Designing a Helical Minibinder Against a Hahella EF-Hand Domain-Containing Protein

How can a small helical protein cover a surface where oily and charged groups lie side by side? Nonpolar side chains must fit closely enough to exclude water, while polar ones need partners to repay the water they give up. Here that problem is posed by an EF-hand domain-containing protein from an unclassified Hahella, whose site combines strands rich in phenylalanine with polar loops. All structures and effects described here are predictions, and none rests on a measurement.

Target sequence, possibly one domain of the protein: MSYEFFFQKFENGKAGVIPFEEINAILKNYGEIIGDDSDLEFVSKVGEICERACLFGESRDAISGMVCFRPVQHELLPKIIFDLLSIENTCFFGPGLDYLQARTDISSQLPESLLEGAESGLQIIDSAYNSWPFP

Starting binder, 74 residues: MEEFVARMLDIRGRIEDLSLEELEKAEKEFRKEFKEFLQDIFKNDDPEGIKYLALLVEIYDEIYDRIEELKEEQ

The predicted pose of the binder on its target:
Amino acid sequence: MSYEFFFQKFENGKAGVIPFEEINAILKNYGEIIGDDSDLEFVSKVGEICERACLFGESRDAISGMVCFRPVQHELLPKIIFDLLSIENTCFFGPGLDYLQARTDISSQLPESLLEGAESGLQIIDSAYNSWPFP
Amino acid sequence: MEEFVARMLDIRGRIEDLSLEELEKAEKEFRKEFKEFLQDIFKNDDPEGIKYLALLVEIYDEIYDRIEELKEEQ
């Protein structure tokens, strides 16, 4: 079972755009975004959170999401994700869609295929730790 | 999209036969292509692409694990 996870902005059923300053305002509390458009990544300053956190989008200034490869058990990881979810129209999910989470009901913004694949539906969460899908 | 998935399935079927150099190349190419894959499926509202997320990530993890095995043998 893969444990990688995705953080993604959606608008009107398709990928949205997060300006660099908006996502960096959150992530700078935990590390640094480095690289260029083809190899953009988040590097933690609070200890290892995963093997590789890759940001993706049309450019460094138009990010749509982040994929976290091989996350490790880190006490701040739930808070990092929860803080990222404060960005409008964003959600957090696993590759099998065993979970799909957001801080507000953004169902109308999500692709139908994502909602259809998430058997448990969109879960609205209000804390970093109450609905965290990892042990 | 289907070409990427097909290539990753081919790698999975041959993973025990690939050299460390070939696997490391595959890992680098995966990360680049997977980012493009994600952009494509979410930008173009592609319902079939979402079904492949678990498979693709699983193959990546298998490649990563095989690389680590080979490094341990060296």
């Amino acid at each position: 079972m893969s444990y990688e996870f995705f953080f993604q902005k959606f608008e009107n059923g398709k990928a949205g755009v997060i300006p660099f300053e908006e996502i960096n305002a959150i992530l700078k509390n935990y590390g640094e975004i480095i690289g260029d458009d083809s190899d953009l990544e988040f590097v933690s300053k609070v200890g290892e959170i995963c093997e590789r956190a890759c940001l993706f989008g049309e450019s460094r200034d138009a990010i749509s999401g982040m994929v976290c490869f091989r996350p490790v058990q880190h006490e701040l990881l739930p808070k990092i994700i929860f803080d990222l979810l404060s960005i409008e129209n964003t959600c957090f999910f696993g590759p099998g869609l065993d979970y799909l989470q957001a801080r507000t009901d953004i169902s109308s913004q999500l692709p139908e295929s994502l909602l259809e694949g998430a058997e448990s539906g969109l879960q609205i969460i209000d804390s970093a730790y109450n609905s965290w899908p990892f042990p | 999209m289907e070409e990427f998935v097909a290539r990753m399935l081919d790698i999975r079927g041959r993973i025990e036969d690939l050299s460390l150099e070939e696997l490391e190349k595959a890992e680098k190419e995966f990360r680049k292509e997977f980012k493009e894959f994600l952009q494509d499926i979410f930008k173009n509202d592609d319902p079939e692409g979402i079904k492949y997320l678990a498979l693709l990530v699983e193959i990546y993890d298998e490649i990563y694990d095989r690389i680590e095995e080979l490094k341990e043998e060296q």

The binder faces the target with helices 2 and 3. Each design is built on and compared with the baseline, the best binder so far. Substitutions are always in the binder, and target residues are identified as such.

Problem 1. What does F42→Y, in helix 2, do to the binder?

Solution. Predicted affinity falls. F42 packs against target Q8, F10 and F93 and forms a backbone hydrogen bond with target A15. Tyrosine keeps the packing but loses that bond, although binder K43 gains one to target K14. The added hydroxyl finds no partner and may displace the ring.

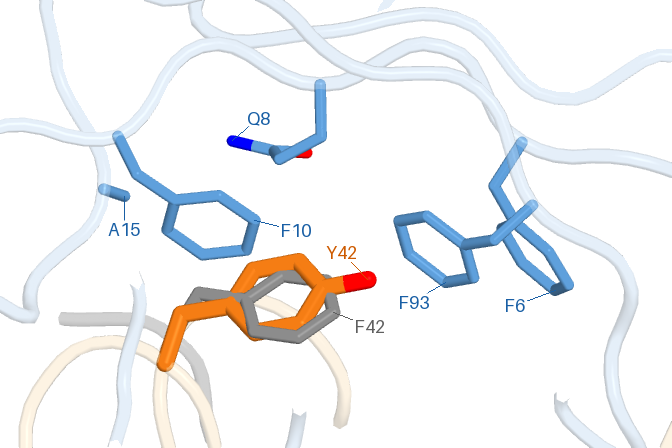
F42→Y beside target F6, Q8, F10, A15 and F93, with the old side chain gray, the new one orange and target residues blue. Dashes in these pictures mark polar contacts in a single prediction; some don't hold up in repeat predictions, and the text doesn't count them.

Problem 2. How does F42→K/D61→E, spanning both helices, fare?

Solution. It is strongly disfavored by the calculation. No reliable binding arrangement emerges, so the new contacts are unknown. Lysine puts a charge where a ring met target phenylalanines, a likely cost, but lengthening D61, which pairs with target R70, could also contribute.

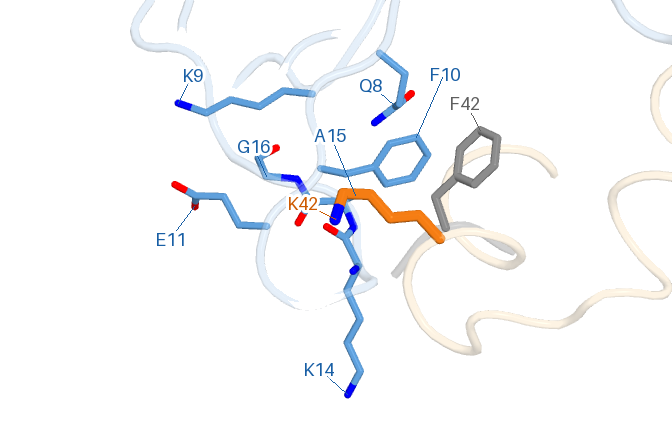
F42→K overlaid on the baseline pose, near target Q8, F10, K14 and A15.

Problem 3. What follows from A54→W/V57→Q in helix 3?

Solution. The predicted effect is strongly negative. Both original residues rest on target P95. Tryptophan additionally reaches target Y3 and G96, and glutamine hydrogen-bonds to target S2 and E4, while binder K35 loses its bond to target S38. Extra contacts need not help: the larger side chains may disturb how the helices sit.

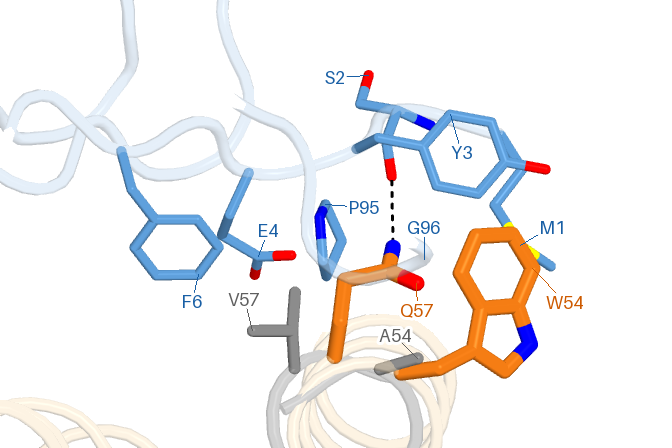
A54→W/V57→Q with target S2, Y3, E4, P95 and G96.

Problem 4. What is the effect of L53→G/D65→L, both in helix 3?

Solution. Predicted affinity drops sharply. Glycine gives up the packing of L53 on target F6 and P95, and leucine cannot keep the salt bridge from D65 to target R70. Glycine also tends to destabilize helices, though this pair does not separate the causes.

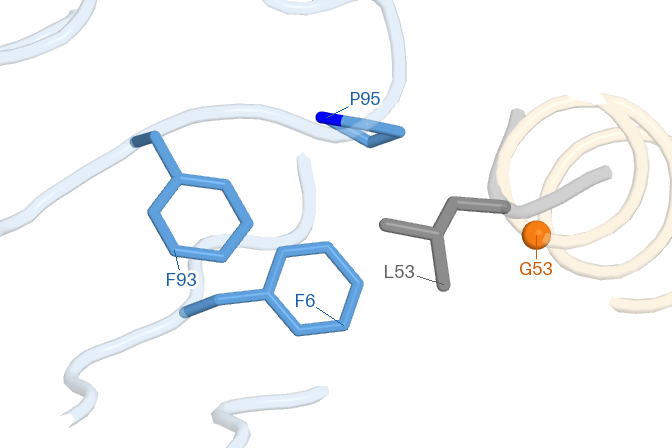
L53→G with target F6, F93 and P95.

Problem 5. How does the binder respond to F42→T/L53→I?

Solution. The pair is predicted to be highly deleterious. Threonine hydrogen-bonds to target Q8 but no longer reaches target F93, while isoleucine retains leucine's partners. Binder Q39 loses its bond to target G57. Reduced aromatic packing is a plausible cause, as is isoleucine's different branching.

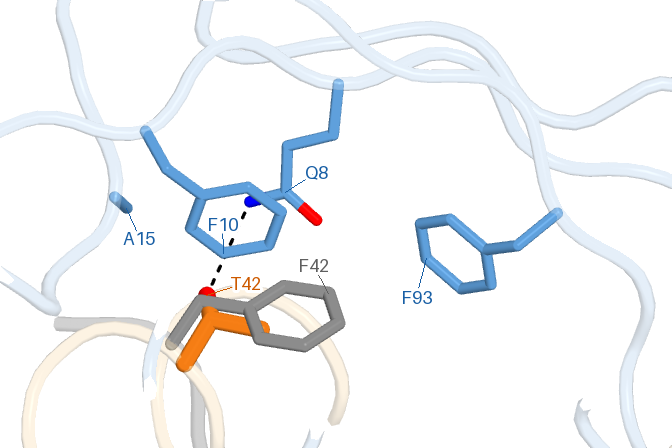
F42→T with target Q8, F10, A15 and F93.

Problem 6. What happens with Y64→F in helix 3?

Solution. The substitution is predicted to be neutral. Either ring lies against target E51 and R70, suggesting that the hydroxyl adds little. The baseline keeps tyrosine.

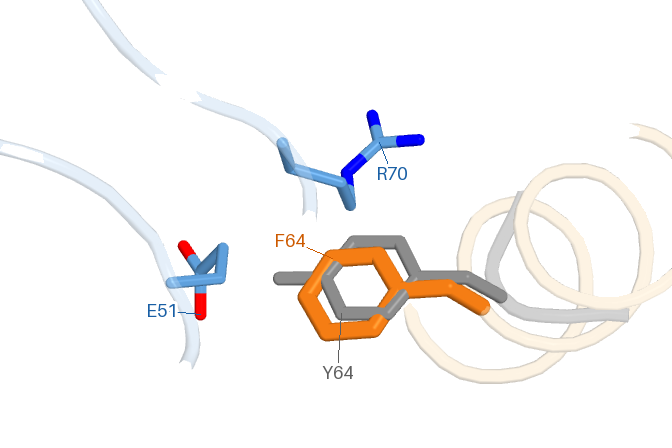
Y64→F with target E51 and R70.

Problem 7. And the neighboring charge reversal, D65→K?

Solution. Predicted affinity is essentially unchanged, and D65 stays. The salt bridge to target R70 disappears, with lysine only grazing that residue. This pairing seems dispensable, which points toward glycine as the larger problem in design 4.

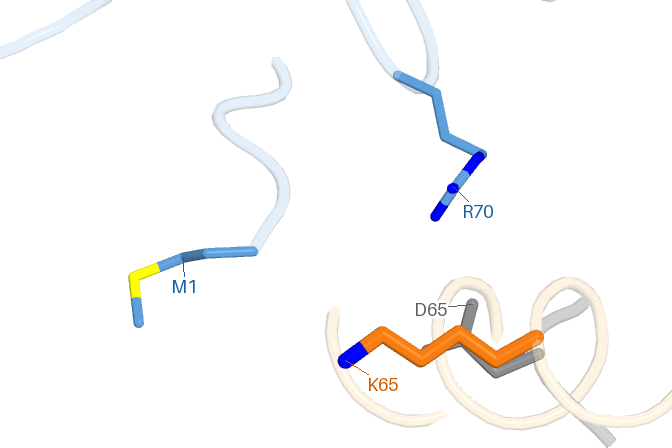
D65→K with target M1 and R70.

Problem 8. What does the larger ring of F30→W do in helix 2?

Solution. The calculation disfavors it. Both rings pack on target F69, but binder L38 loses contact with target V67, and binder Q39 stops packing on target G57. The added bulk may shift the helix.

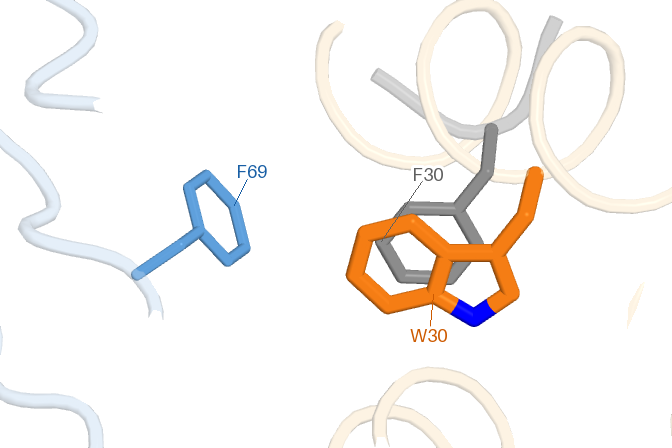
F30→W with target F69.

Problem 9. How does F42→V/I50→E, with one substitution in each helix, compare?

Solution. The predicted effect is large and negative. Valine reaches neither F10 nor F93 of the target. In helix 3, glutamate trades the packing of I50 on target S113 and L114 for a hydrogen bond to S113. Either loss of nonpolar contact could be responsible.

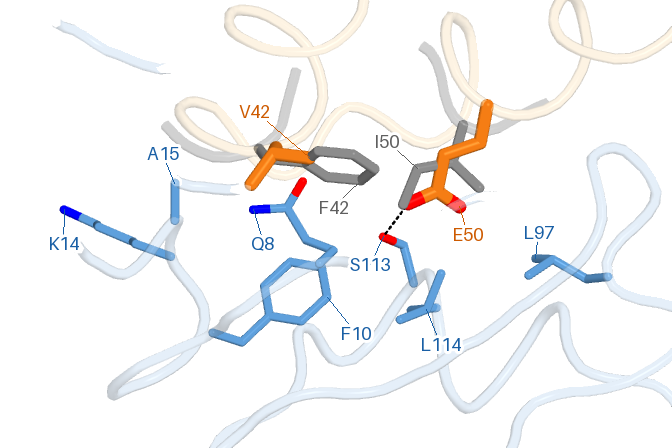
F42→V/I50→E with target Q8, F10, A15, S113 and L114.

Problem 10. What comes of R31→V in helix 2?

Solution. Predicted affinity rises, and this design becomes the baseline. R31 placed a positive charge beside target R52. Valine packs on that arginine and on target F69, while binder K35, Q39 and Y60 gain packing contacts. Removing the repulsion probably lets the surfaces settle together.

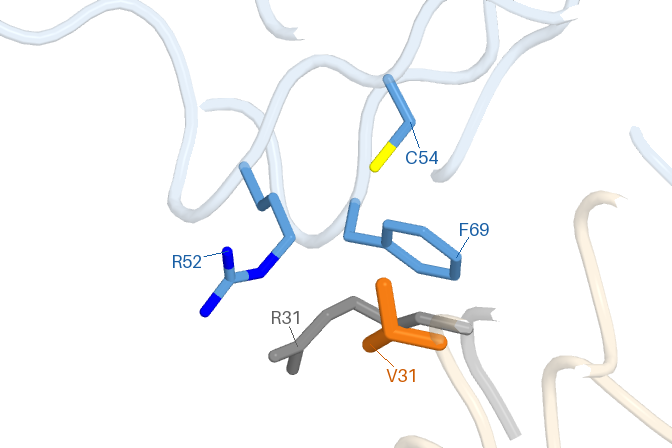
R31→V with target R52, C54 and F69.

Problem 11. What about D45→L/P47→A, in the connecting loop and the start of helix 3?

Solution. The pair is predicted to be beneficial and joins V31 in the baseline. D45 touched target P111 and hydrogen-bonded to target S113. Leucine keeps both partners, bonding through backbone, and adds target L114. Binder F42 gains target F56, and binder I50 gains target L97. Position 47 only skims the target either way, so leucine's nonpolar packing is the likelier explanation, but neither substitution is tested alone.

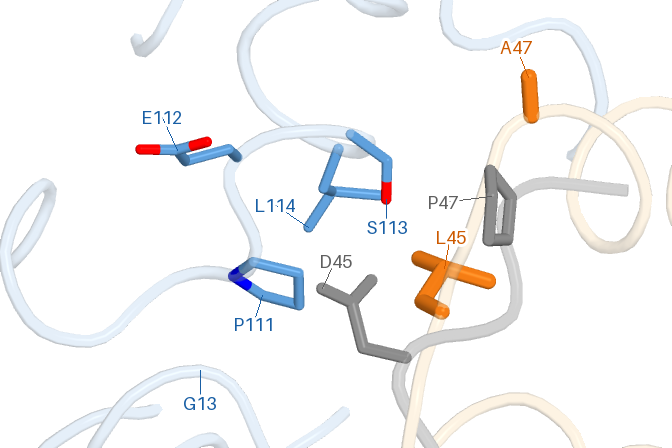
D45→L/P47→A with target P111, E112, S113 and L114.

Problem 12. What results from the smaller side chains of V31→A/L53→V?

Solution. Predicted affinity falls steeply. Alanine still touches target R52, but V53 keeps only target F6 and loses target P95. Binder F42 also loses target F10. The shortened side chains may leave the interface underfilled.

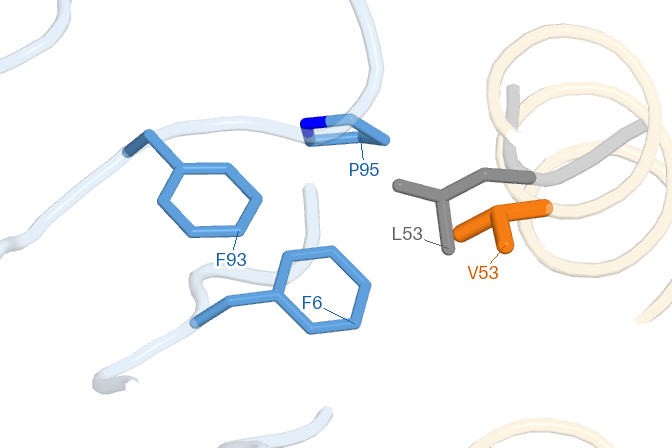
L53→V with target F6, F93 and P95.

Problem 13. How is K35→I/Y60→K, spanning helices 2 and 3, judged?

Solution. It is disfavored by the calculation. Isoleucine keeps the packing of K35 on target C54 and F56 but forfeits a hydrogen bond to the target S38 backbone and a salt bridge to target D39. Y60 lay against target F69 and R70; lysine retains F69 and pairs with target E51. The new salt bridge apparently fails to offset the combined losses.

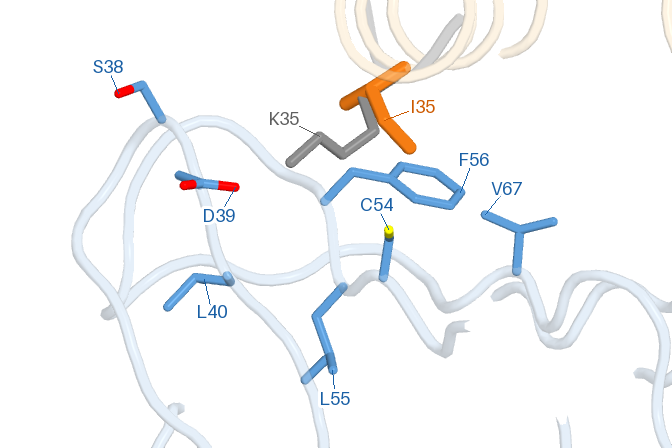
K35→I with target S38, D39, C54 and F56.

Problem 14. What does D46→Y do in the connecting loop?

Solution. The predicted effect is negative. Aspartate only brushes target S113, and tyrosine makes no consistent target contact. However, neighboring binder L45 loses its bond to target S113 and its packing on target L114. D46 may therefore help by shaping the loop.

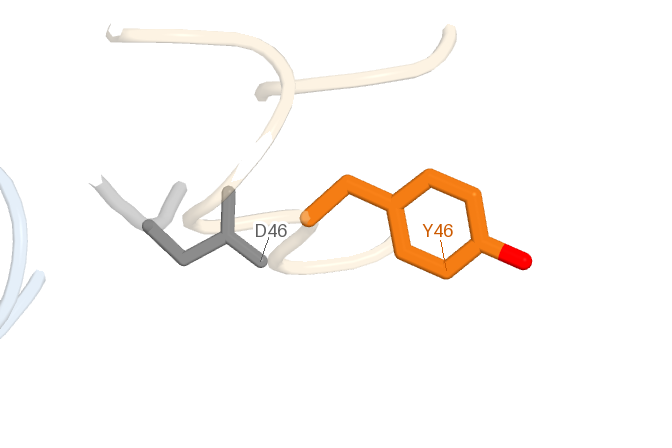
D46→Y with the old binder overlaid on the new pose and no target residue near enough to draw.

Problem 15. Where does F42→V/V57→I lead?

Solution. The calculation disfavors it heavily. I57 adds target F6 and F69 to valine's contacts, but V42 loses target F10, F56 and F93. The backbone bond to target A15 survives, so the missing ring is the likelier cause.

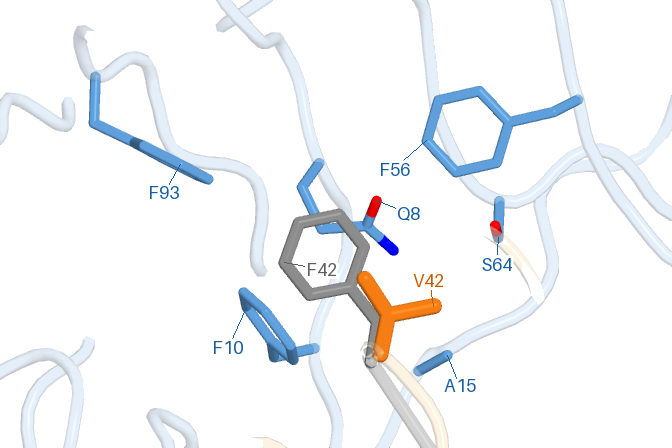
F42→V with target Q8, F10, A15, F56 and F93.

Problem 16. What is the outcome of L38→E in helix 2?

Solution. It is predicted to be severely deleterious. Leucine sits against target F6, F56 and V67. Glutamate loses V67 and holds a carboxylate against two phenylalanines with no compensating charge, probably at a high cost in lost hydration.

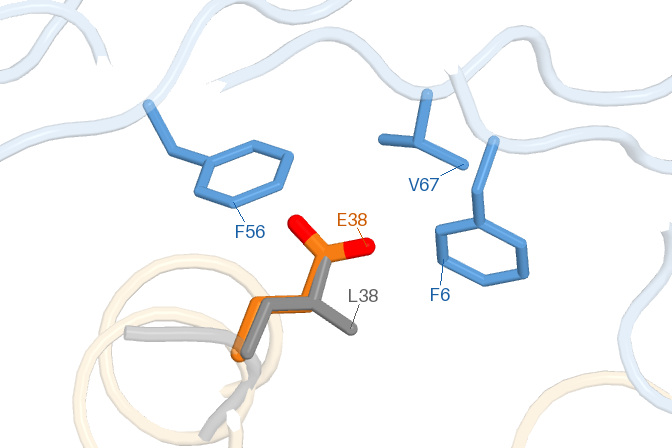
L38→E with target F6, F56 and V67.

Problem 17. How does L53→Y fare in helix 3?

Solution. Predicted affinity declines greatly. Tyrosine retains target F6 and P95, adds target F93 and hydrogen-bonds to the target G94 backbone. These contacts do not explain the decline. Since smaller and differently branched residues also appear in disfavored designs, this position may require leucine's particular shape.

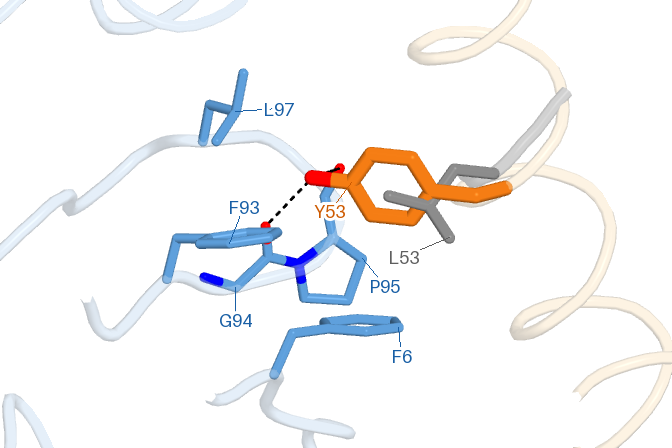
L53→Y with target F6, F93, G94 and P95.

Problem 18. What follows from K43→N/A47→E, on either side of the connecting loop?

Solution. The predicted effect is negligible, and the baseline stands. Asparagine gives up the salt bridge from K43 to target E58, while position 47 remains barely in contact. Like the pairing at D65, this bridge seems to contribute little.

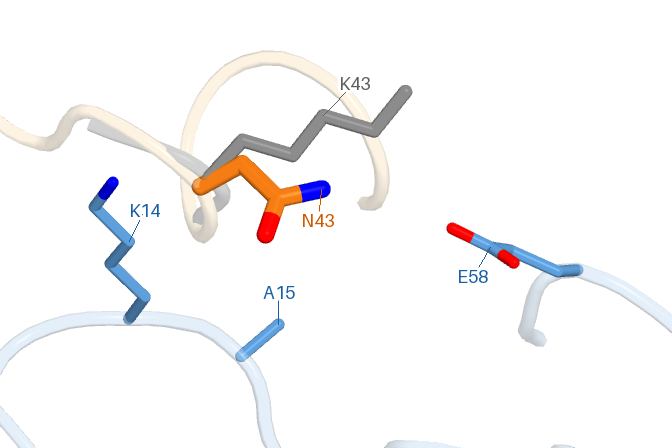
K43→N with target K14, A15 and E58.

Problem 19. What happens with D61→P in helix 3?

Solution. The predicted effect is strongly negative. D61 hydrogen-bonds to target S2 and pairs with target R70, despite lying near the like-charged target E4. Proline loses both interactions and, lacking an amide hydrogen, probably distorts the helix too.

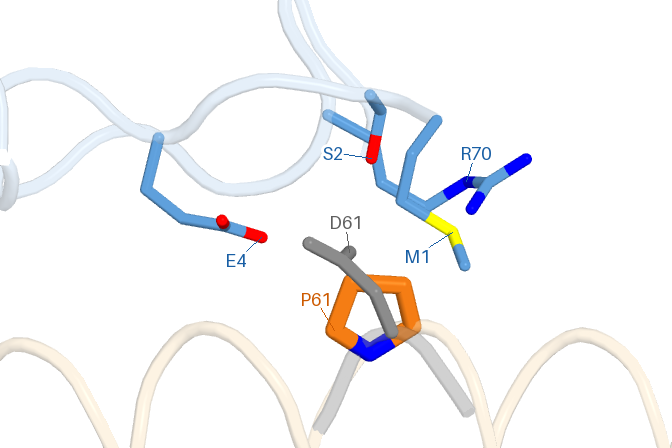
D61→P with target S2, E4 and R70.

The best binder is design 11, which carries R31→V/D45→L/P47→A. It has a confidently modelled interface and a predicted affinity far above that of the start.

Final sequence: MEEFVARMLDIRGRIEDLSLEELEKAEKEFVKEFKEFLQDIFKNLDAEGIKYLALLVEIYDEIYDRIEELKEEQ

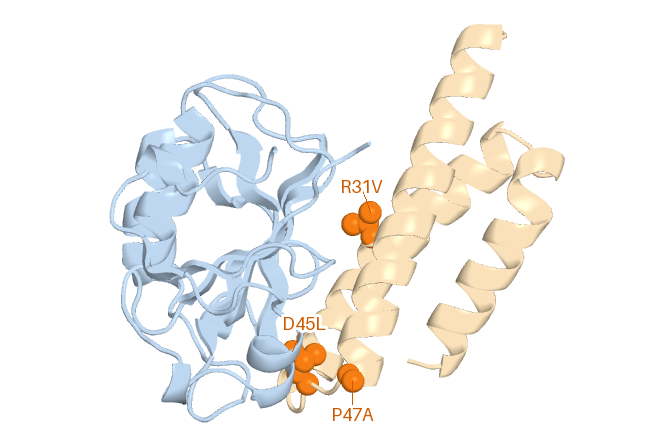
The final complex, with the target pale blue, the binder pale orange and the side chains changed from the start shown as orange spheres.

What, then, does this target want? The predictions favor a closely fitted nonpolar center: F42 against target F10, F56 and F93, L38 against target F6, F56 and V67, and L53 between target F6 and P95. Around it they favor F30 on target F69, an uncharged V31 beside target R52, and L45, introduced with A47, against target P111 and L114. They also support retaining D46 in the loop and, less certainly, I50, the compact A54 and V57, the ring of Y60, and the polar contacts of K35 and D61.

The salt bridges from K43 and D65 and the hydroxyl of Y64 appear optional. The calculations argue against charge in the nonpolar center, arginine facing target R52, shrinking or enlarging the fitted side chains, and glycine or proline within helix 3, even when such a design gains new contacts.